# Reshaping a nanobody against NapD, one swap at a time

The surface this nanobody covers on NapD, a chaperone from Oceanospirillales, consists of two helical stretches and the loops beside them. It mixes acidic, polar and greasy side chains.

Target sequence, possibly a single domain of the protein: MSKCTQQPIDICGLVILSKPDLMPQVKQQLTSIPGLVIHACDESGRMAVTIEDTSITNKNHLPTPVVDNIDNIWSIRGVVDVSLAYSHCE

Starting nanobody: EVQLQASGGGFVQPGGSLRLSCAASGADLDYGSFGWFRQAPGKEREFVSAINLGNRERHYYADSVKGRFTISRDNSKNTVYLQMNSLRAEDTATYYCAWGLIFLRGGNYQYWGQGTQVTVSS

The predicted pose of the binder on its target:
């Protein structure tokens, strides 16, 4: 376990693999994850994303730990794999 | 359209157990998240437990219930359960189940069931 998993993670870079036929649906559902930004995608169904802590985003939204939002990616229909590219914590 | 029906509440003595059920209909429930929340009189609604569905199922618990409550599901019945053991007076509340595309600790889920009352008193 890395030291950063014991502290709140400020931002993560991830590679999401989706079934190519479901990538439009996966992209749409990813927009429901707070602090997630899609930076690139390709025809194989891979998407490069970041997730960051959104403690200041919505007035009625409690901050969700970045690790919970990583788990939320796995709950999306069509997601095959989620790989960590980097993480940063303070 | 997702419809949720919570049940299983009741009156129980401290140290006792109850099992809540949340039956769902109207959606593909192999994905997304179910959450349990509770609200006691005079208090804000608070997160209790959640289960993320999909290719990697995950369970979440508020610190106040960890070790005493267990979330589970039965896909054949489209139902999520909350087993509540070692109940305490402070667990007294109306319990709500909710479903949405993702787990949100703050409770901004898309669909909500009606509440079921849990009362823990001697």
């Amino acid at each position: 376990m890395s030291k950063c998993t014991q502290q709140p993670i400020d931002i993560c870079g991830l590679v999401i693999l989706s079934k190519p036929d479901l990538m439009p649906q996966v992209k749409q559902q990813l927009t429901s994850i707070p602090g997630l930004v899609i930076h690139a995608c390709d025809e194989s169904g891979r998407m490069a994303v970041t997730i960051e802590d959104t403690s200041i985003t919505n007035k009625n939204h409690l901050p969700t730990p970045v690790v919970d939002n990583i788990d939320n990616i796995w709950s999306i229909r069509g997601v095959v794999d989620v790989s960590l590219a980097y993480s940063h914590c303070e | 359209e997702v419809q949720l029906q919570a049940s299983g509440g009741g009156f129980v003595q401290p140290g006792g157990s109850l099992r809540l059920s949340c039956a769902a209909s109207g959606a593909d429930l192999d994905y997304g998240s179910f959450g349990w929340f509770r609200q006691a009189p005079g208090k804000e609604r608070e997160f209790v437990s959640a289960i993320n569905l999909g290719n990697r199922e995950r369970h979440y618990y508020a610190d106040s219930v960890k070790g005493r409550f267990t979330i589970s599901r039965d896909n054949s019945k489209n139902t999520v359960y909350l087993q509540m053991n070692s109940l305490r007076a402070e667990d007294t509340a109306t319990y709500y189940c909710a479903w949405g595309l993702i787990f949100l600790r703050g409770g901004n889920y898309q669909y909500w069931g009606q509440g079921t009352q849990v009362t823990v008193s001697s």

Every structure and binding outcome here is computed rather than measured. Numbering runs sequentially along each chain, without an antibody scheme.

At the start, the binder's CDR1 sits by target S75, I76 and R77. CDR2 meets target D71, N72 and W74, while CDR3 stretches from target Q29, S32 and I33 across to D68. Each step tests one swap against the baseline, the best design so far.

## Step 1: G106E

Would I regret ordering G106E?

Prediction: Probably; binding gets worse.

Binder G106, in CDR3, only grazes target L62. With glutamate there, the complex has no dependable pose. A charge beside a leucine, or the loss of glycine's flexibility, could be responsible.

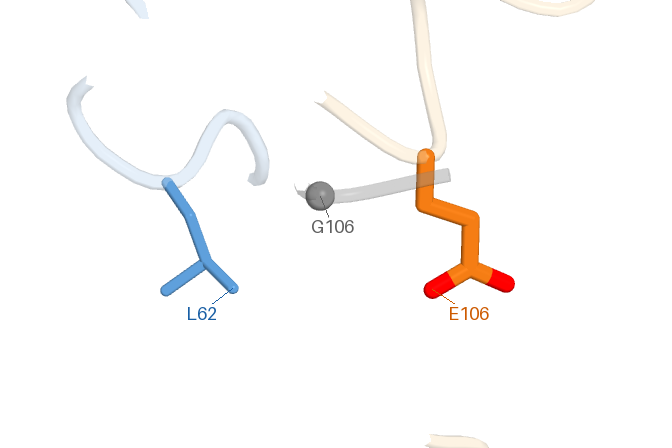
G106E laid onto the earlier pose near L62, with the old side chain gray, the new one orange and target residues blue. Only one of the repeated predictions is pictured each time, with dashes for its possible hydrogen bonds; some don't hold up in repeat predictions, and the text doesn't count them.

## Step 2: F103T

What does F103T do to affinity?

Prediction: Leaves it about unchanged.

Binder F103, in CDR3, rests against target D68 and hydrogen-bonds to target N72 through its backbone. Threonine gives up the packing but keeps the bond, while nearby contacts reshuffle. The ring appears dispensable in this setting, though with no gain the baseline keeps it.

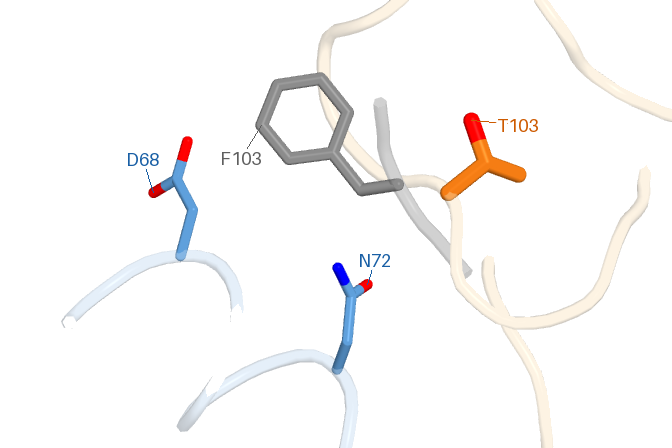
F103T beside target D68 and N72.

## Step 3: I102Y

Does I102Y strengthen, weaken or preserve binding?

Prediction: Preserves it, by this estimate.

Binder I102, also in CDR3, lies against target S32, I33 and N72. Tyrosine holds the last two and loses S32. The larger side chain fits but finds no new partners, so isoleucine stays.

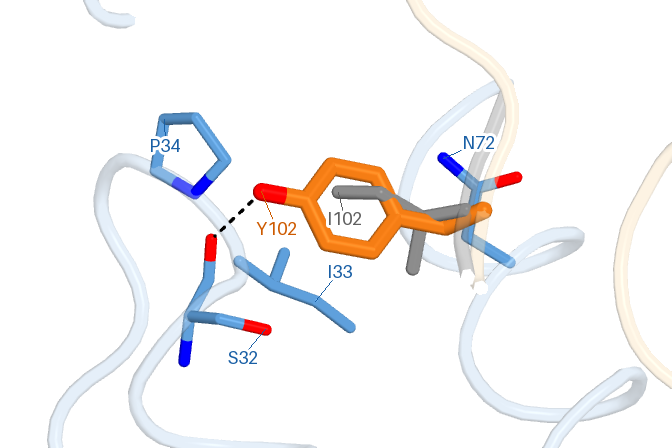
I102Y among target S32, I33, P34 and N72.

## Step 4: G54A

Does G54A raise binding?

Prediction: It doesn't; it lowers it.

Binder G54, in CDR2, brushes target W74 and S75. The alanine variant cannot be placed reliably. Perhaps there is little room here, or the loop needs a backbone shape that glycine adopts most easily.

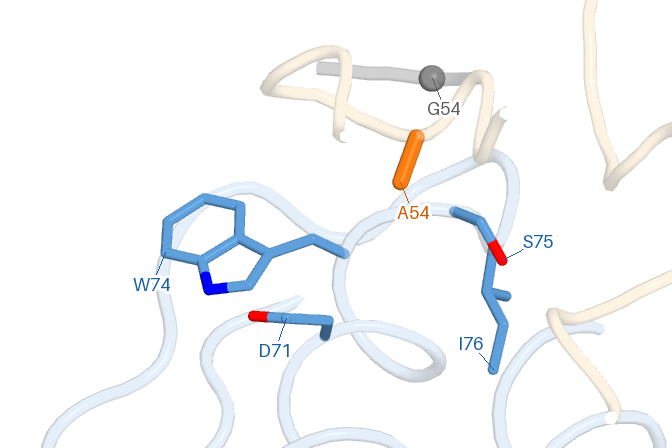
G54A laid onto the earlier pose near target D71, W74, S75 and I76.

## Step 5: Q110E

Would the nanobody bind better or worse after Q110E?

Prediction: Neither; it should be similar.

Binder Q110, in CDR3, has no consistent partner on the target, which fits a neutral result. The variant's pose is uncertain, however, so its contacts offer no explanation. The baseline keeps glutamine.

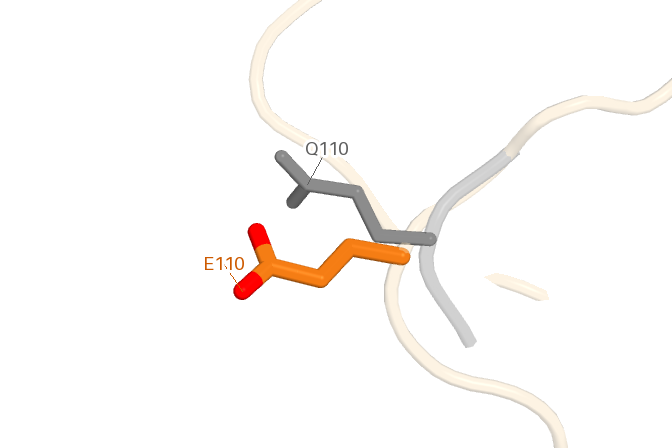
Q110E, with no target residue close enough to draw.

## Step 6: R56N

Is R56N a swap I'd regret ordering?

Prediction: No, it improves binding.

Binder R56, in CDR2, forms a salt bridge with target D71 and leans on W74. Asparagine surrenders both, just skimming target W74 and S75. Binder N55 gains hydrogen bonds to the backbone of target S75 and I76, and binder L101 gains contact with target S32. CDR1 loses its contacts with target R77 and its backbone bond to S75.

Binder R58 already pairs with D71, so a second arginine may be redundant, and removing it may let CDR2 settle differently. R56N joins the baseline.

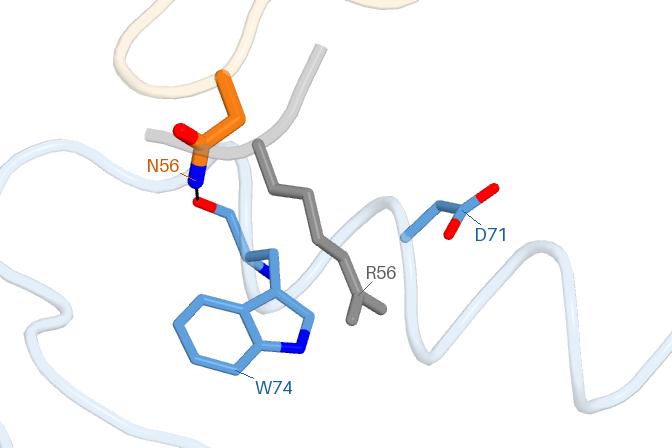
R56N beside target D71 and W74.

## Step 7: G54S

How does G54S affect affinity?

Prediction: Lowers it sharply.

In the updated baseline, binder G54 lightly touches target S75 and R77. Serine, like alanine, leaves the pose unresolved. Two small replacements faring poorly suggests that this spot is best without a side chain.

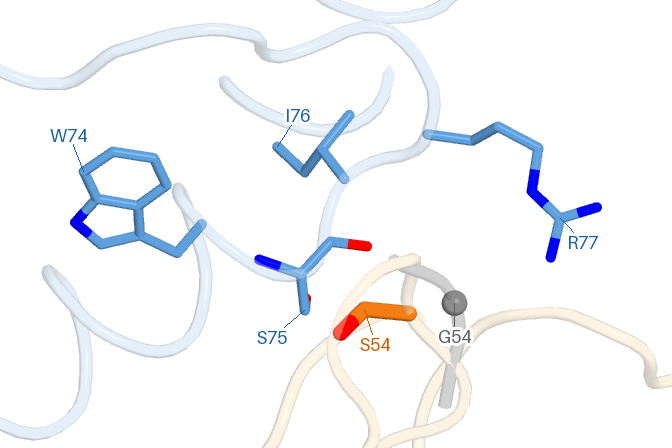
G54S laid onto the earlier pose near target W74, S75, I76 and R77.

## Step 8: F103S

What's the best estimate for F103S: stronger, weaker or unchanged binding?

Prediction: Much weaker.

Serine removes the ring that covers target D68, and no convincing pose emerges. Threonine was tolerated, so ring loss alone is an incomplete explanation. Its extra methyl and branching may matter, but it was also tested before R56N.

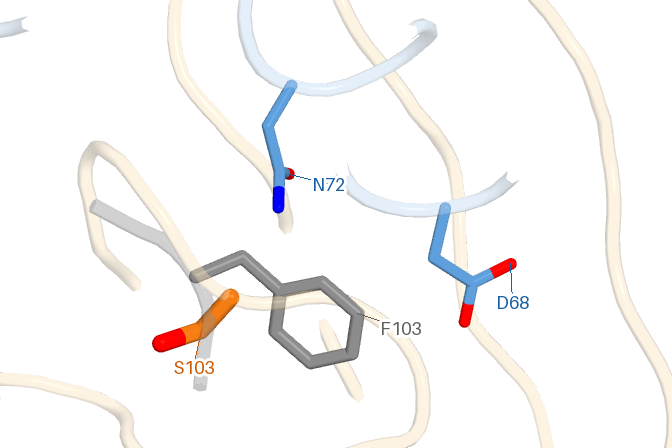
F103S beside target D68 and N72.

## Step 9: I102F

Does I102F increase binding?

Prediction: It does.

Phenylalanine keeps isoleucine's contacts with target S32, I33 and N72 and extends to Q29 and I76. Binder N108 also meets target L62, although binder N55 loses its bond to target I76 and binder L101 eases off target S32.

A flat, nonpolar ring seems well suited to spanning the two helices. Tyrosine brought no such gain, possibly because of its hydroxyl or the earlier baseline. I102F is carried forward.

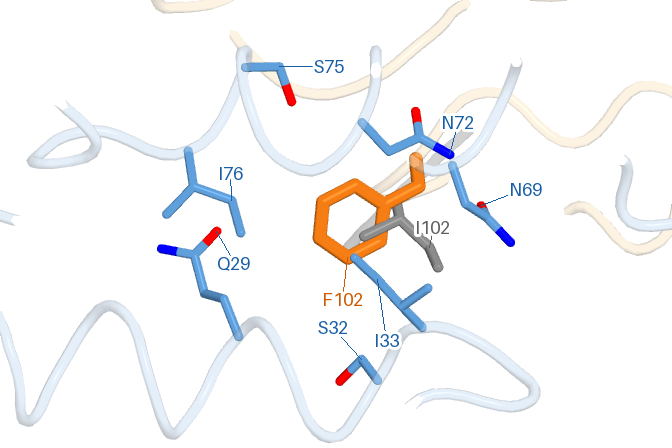
I102F among target Q29, S32, I33, N69, N72, S75 and I76.

## Step 10: F102L

Is binding better or worse with F102L?

Prediction: Worse, apparently.

Leucine retains target I33 and N72 but loses the ring's contacts with Q29, S32 and I76. It is still greasy, which suggests that shape and reach matter as well.

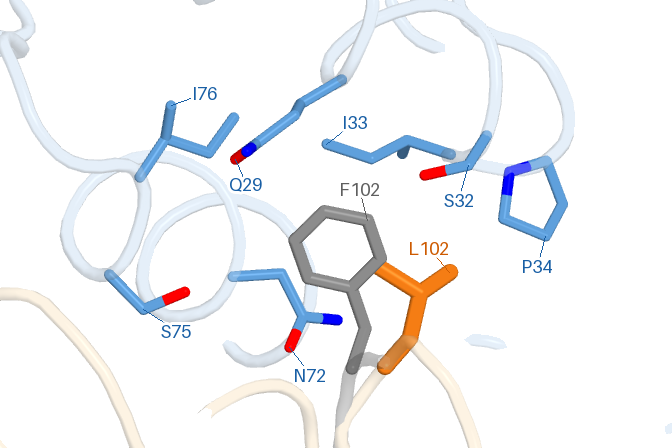
F102L among target Q29, S32, I33, P34, N72, S75 and I76.

## Step 11: F103D

Would ordering F103D be cause for regret?

Prediction: Probably; binding gets much worse.

Aspartate puts a negative charge where the binder's ring meets target D68, itself negative. Repulsion is plausible, though without a trustworthy pose it remains a guess, and uncharged serine also suffers here.

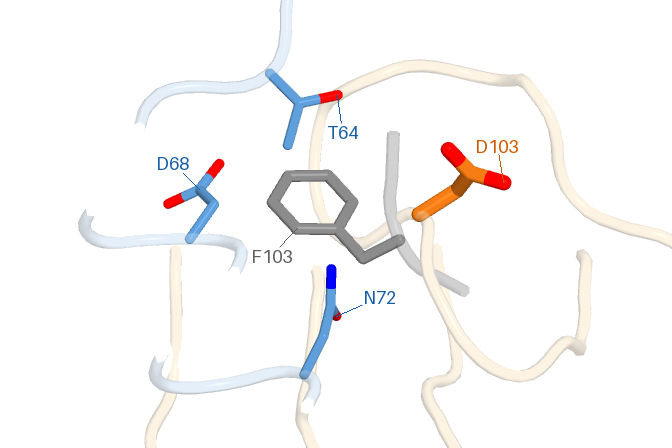
F103D near target T64, D68 and N72.

## Step 12: L101G

What happens to affinity with L101G?

Prediction: It falls.

Binder L101, in CDR3, by now makes only glancing contact with target Q29 and S32, and glycine makes none that lasts. That small loss may not explain everything: glycine could also loosen the loop right beside binder F102.

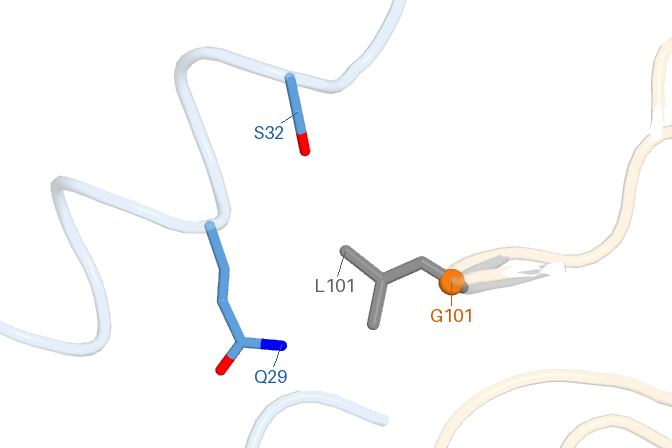
L101G near target Q29 and S32.

## Step 13: F102T

Does F102T strengthen binding, weaken it or leave it alone?

Prediction: Weakens it greatly, by this estimate.

Threonine still touches target Q29, I33 and N72, and it hydrogen-bonds to S32. Binder N55 and L101 gain hydrogen bonds too. But position 102 no longer reaches target I76, and binder N108 leaves target L62. The new polar contacts appear to be poor compensation for the ring's broad nonpolar surface.

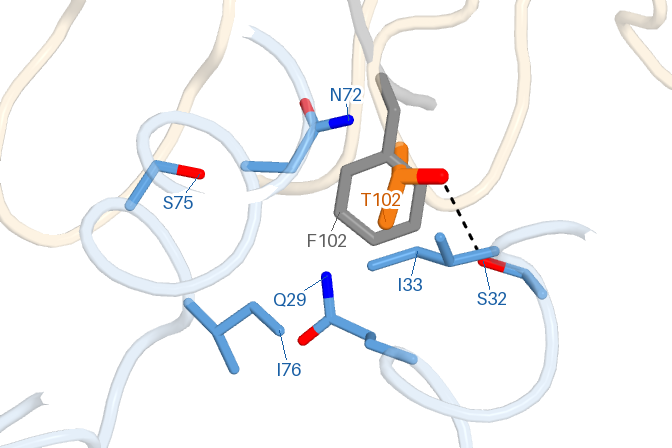
F102T among target Q29, S32, I33, N72, S75 and I76.

## Step 14: F103W

Does F103W boost binding?

Prediction: It doesn't; it lowers it steeply.

Tryptophan keeps an aromatic side chain at this position, yet the variant finds no secure placement. It may be too bulky to sit by target D68 while preserving the backbone bond to N72. F103 stays.

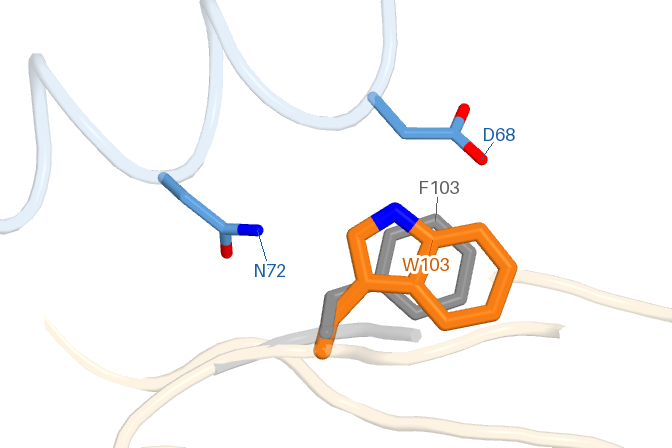
F103W beside target D68 and N72.

## Step 15: R58A

Will the nanobody bind better or worse after R58A?

Prediction: Far worse.

Binder R58, in CDR2, lies against target D71 and forms a salt bridge with it. Alanine can do neither, and contacts with target S75 and L62 also fade, despite a regained bond from binder N55 to target I76. With R56 already gone, this swap removes D71's remaining charged partner, the likely reason for the drop.

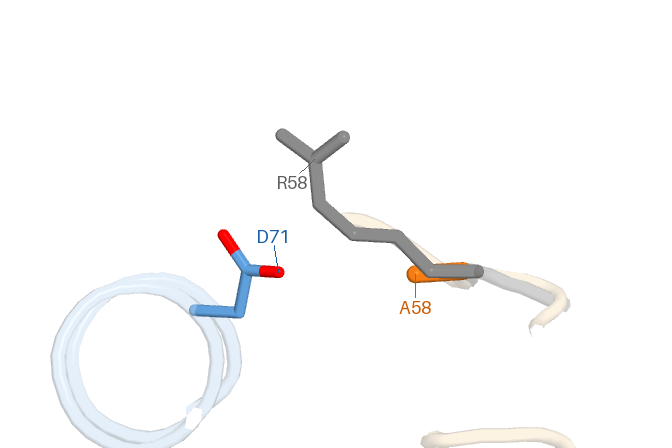
R58A beside target D71.

## Step 16: N52R

Might I regret ordering N52R?

Prediction: Probably; binding drops a long way.

Binder N52, in CDR2, hydrogen-bonds to target N72. Arginine might seem a match for nearby target D71, but it yields no reliable pose. A long, charged side chain may be hard to accommodate so close to the helix and to binder R58.

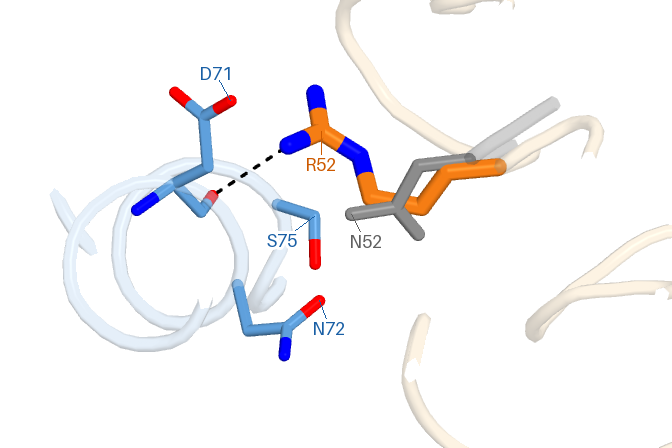
N52R near target D71, N72 and S75.

## Step 17: N52L

What does N52L do to affinity for NapD?

Prediction: Raises it substantially.

Leucine trades the hydrogen bond to target N72 for packing against D71, N72 and S75, while binder N55 lets go of target S75. Polar residues have carbon surfaces too, and a compact nonpolar side chain can cover them without the cost of stripping water from an amide or a charge. That would fit both swaps at this position. N52L enters the baseline.

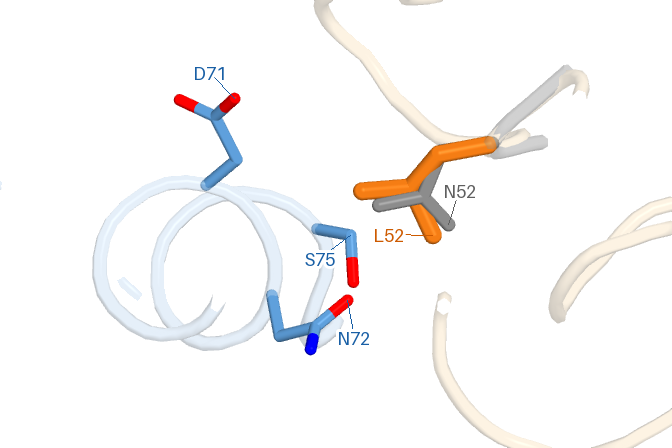
N52L against target D71, N72 and S75.

## The resulting design

The best design carries R56N, I102F and N52L. It is predicted to bind far better than the start, and its modelled interface is confident.

Final nanobody: EVQLQASGGGFVQPGGSLRLSCAASGADLDYGSFGWFRQAPGKEREFVSAILLGNNERHYYADSVKGRFTISRDNSKNTVYLQMNSLRAEDTATYYCAWGLFFLRGGNYQYWGQGTQVTVSS

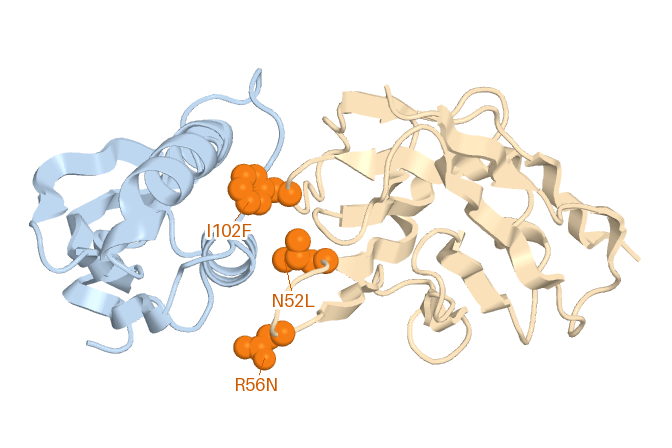
The whole final complex, with the target pale blue, the binder pale orange and side chains that differ from the start as orange spheres.

## What NapD wants from a binder

The predictions favor two nonpolar anchors: leucine at binder position 52, against target D71, N72 and S75, and phenylalanine at 102, spanning target Q29, S32, I33, N72 and I76. Binder F103 covers target D68 and bonds through its backbone to N72.

Around them, the target's acids take positive partners: binder R58 for D71, supported by a hydrogen bond from framework Y60, and binder R105 for D68. Binder L104 and N108 rest on target P34 and L62. Of these, only R58 was tested directly.

The predictions also favor glycine at binder positions 54 and 106, leucine at 101, and asparagine over arginine at 56. They argue against arginine at 52, removing the charge at 58, shrinking the ring at 102, and serine, aspartate or tryptophan at 103. On this surface, a well-fitted nonpolar side chain is often expected to do more than an extra polar contact.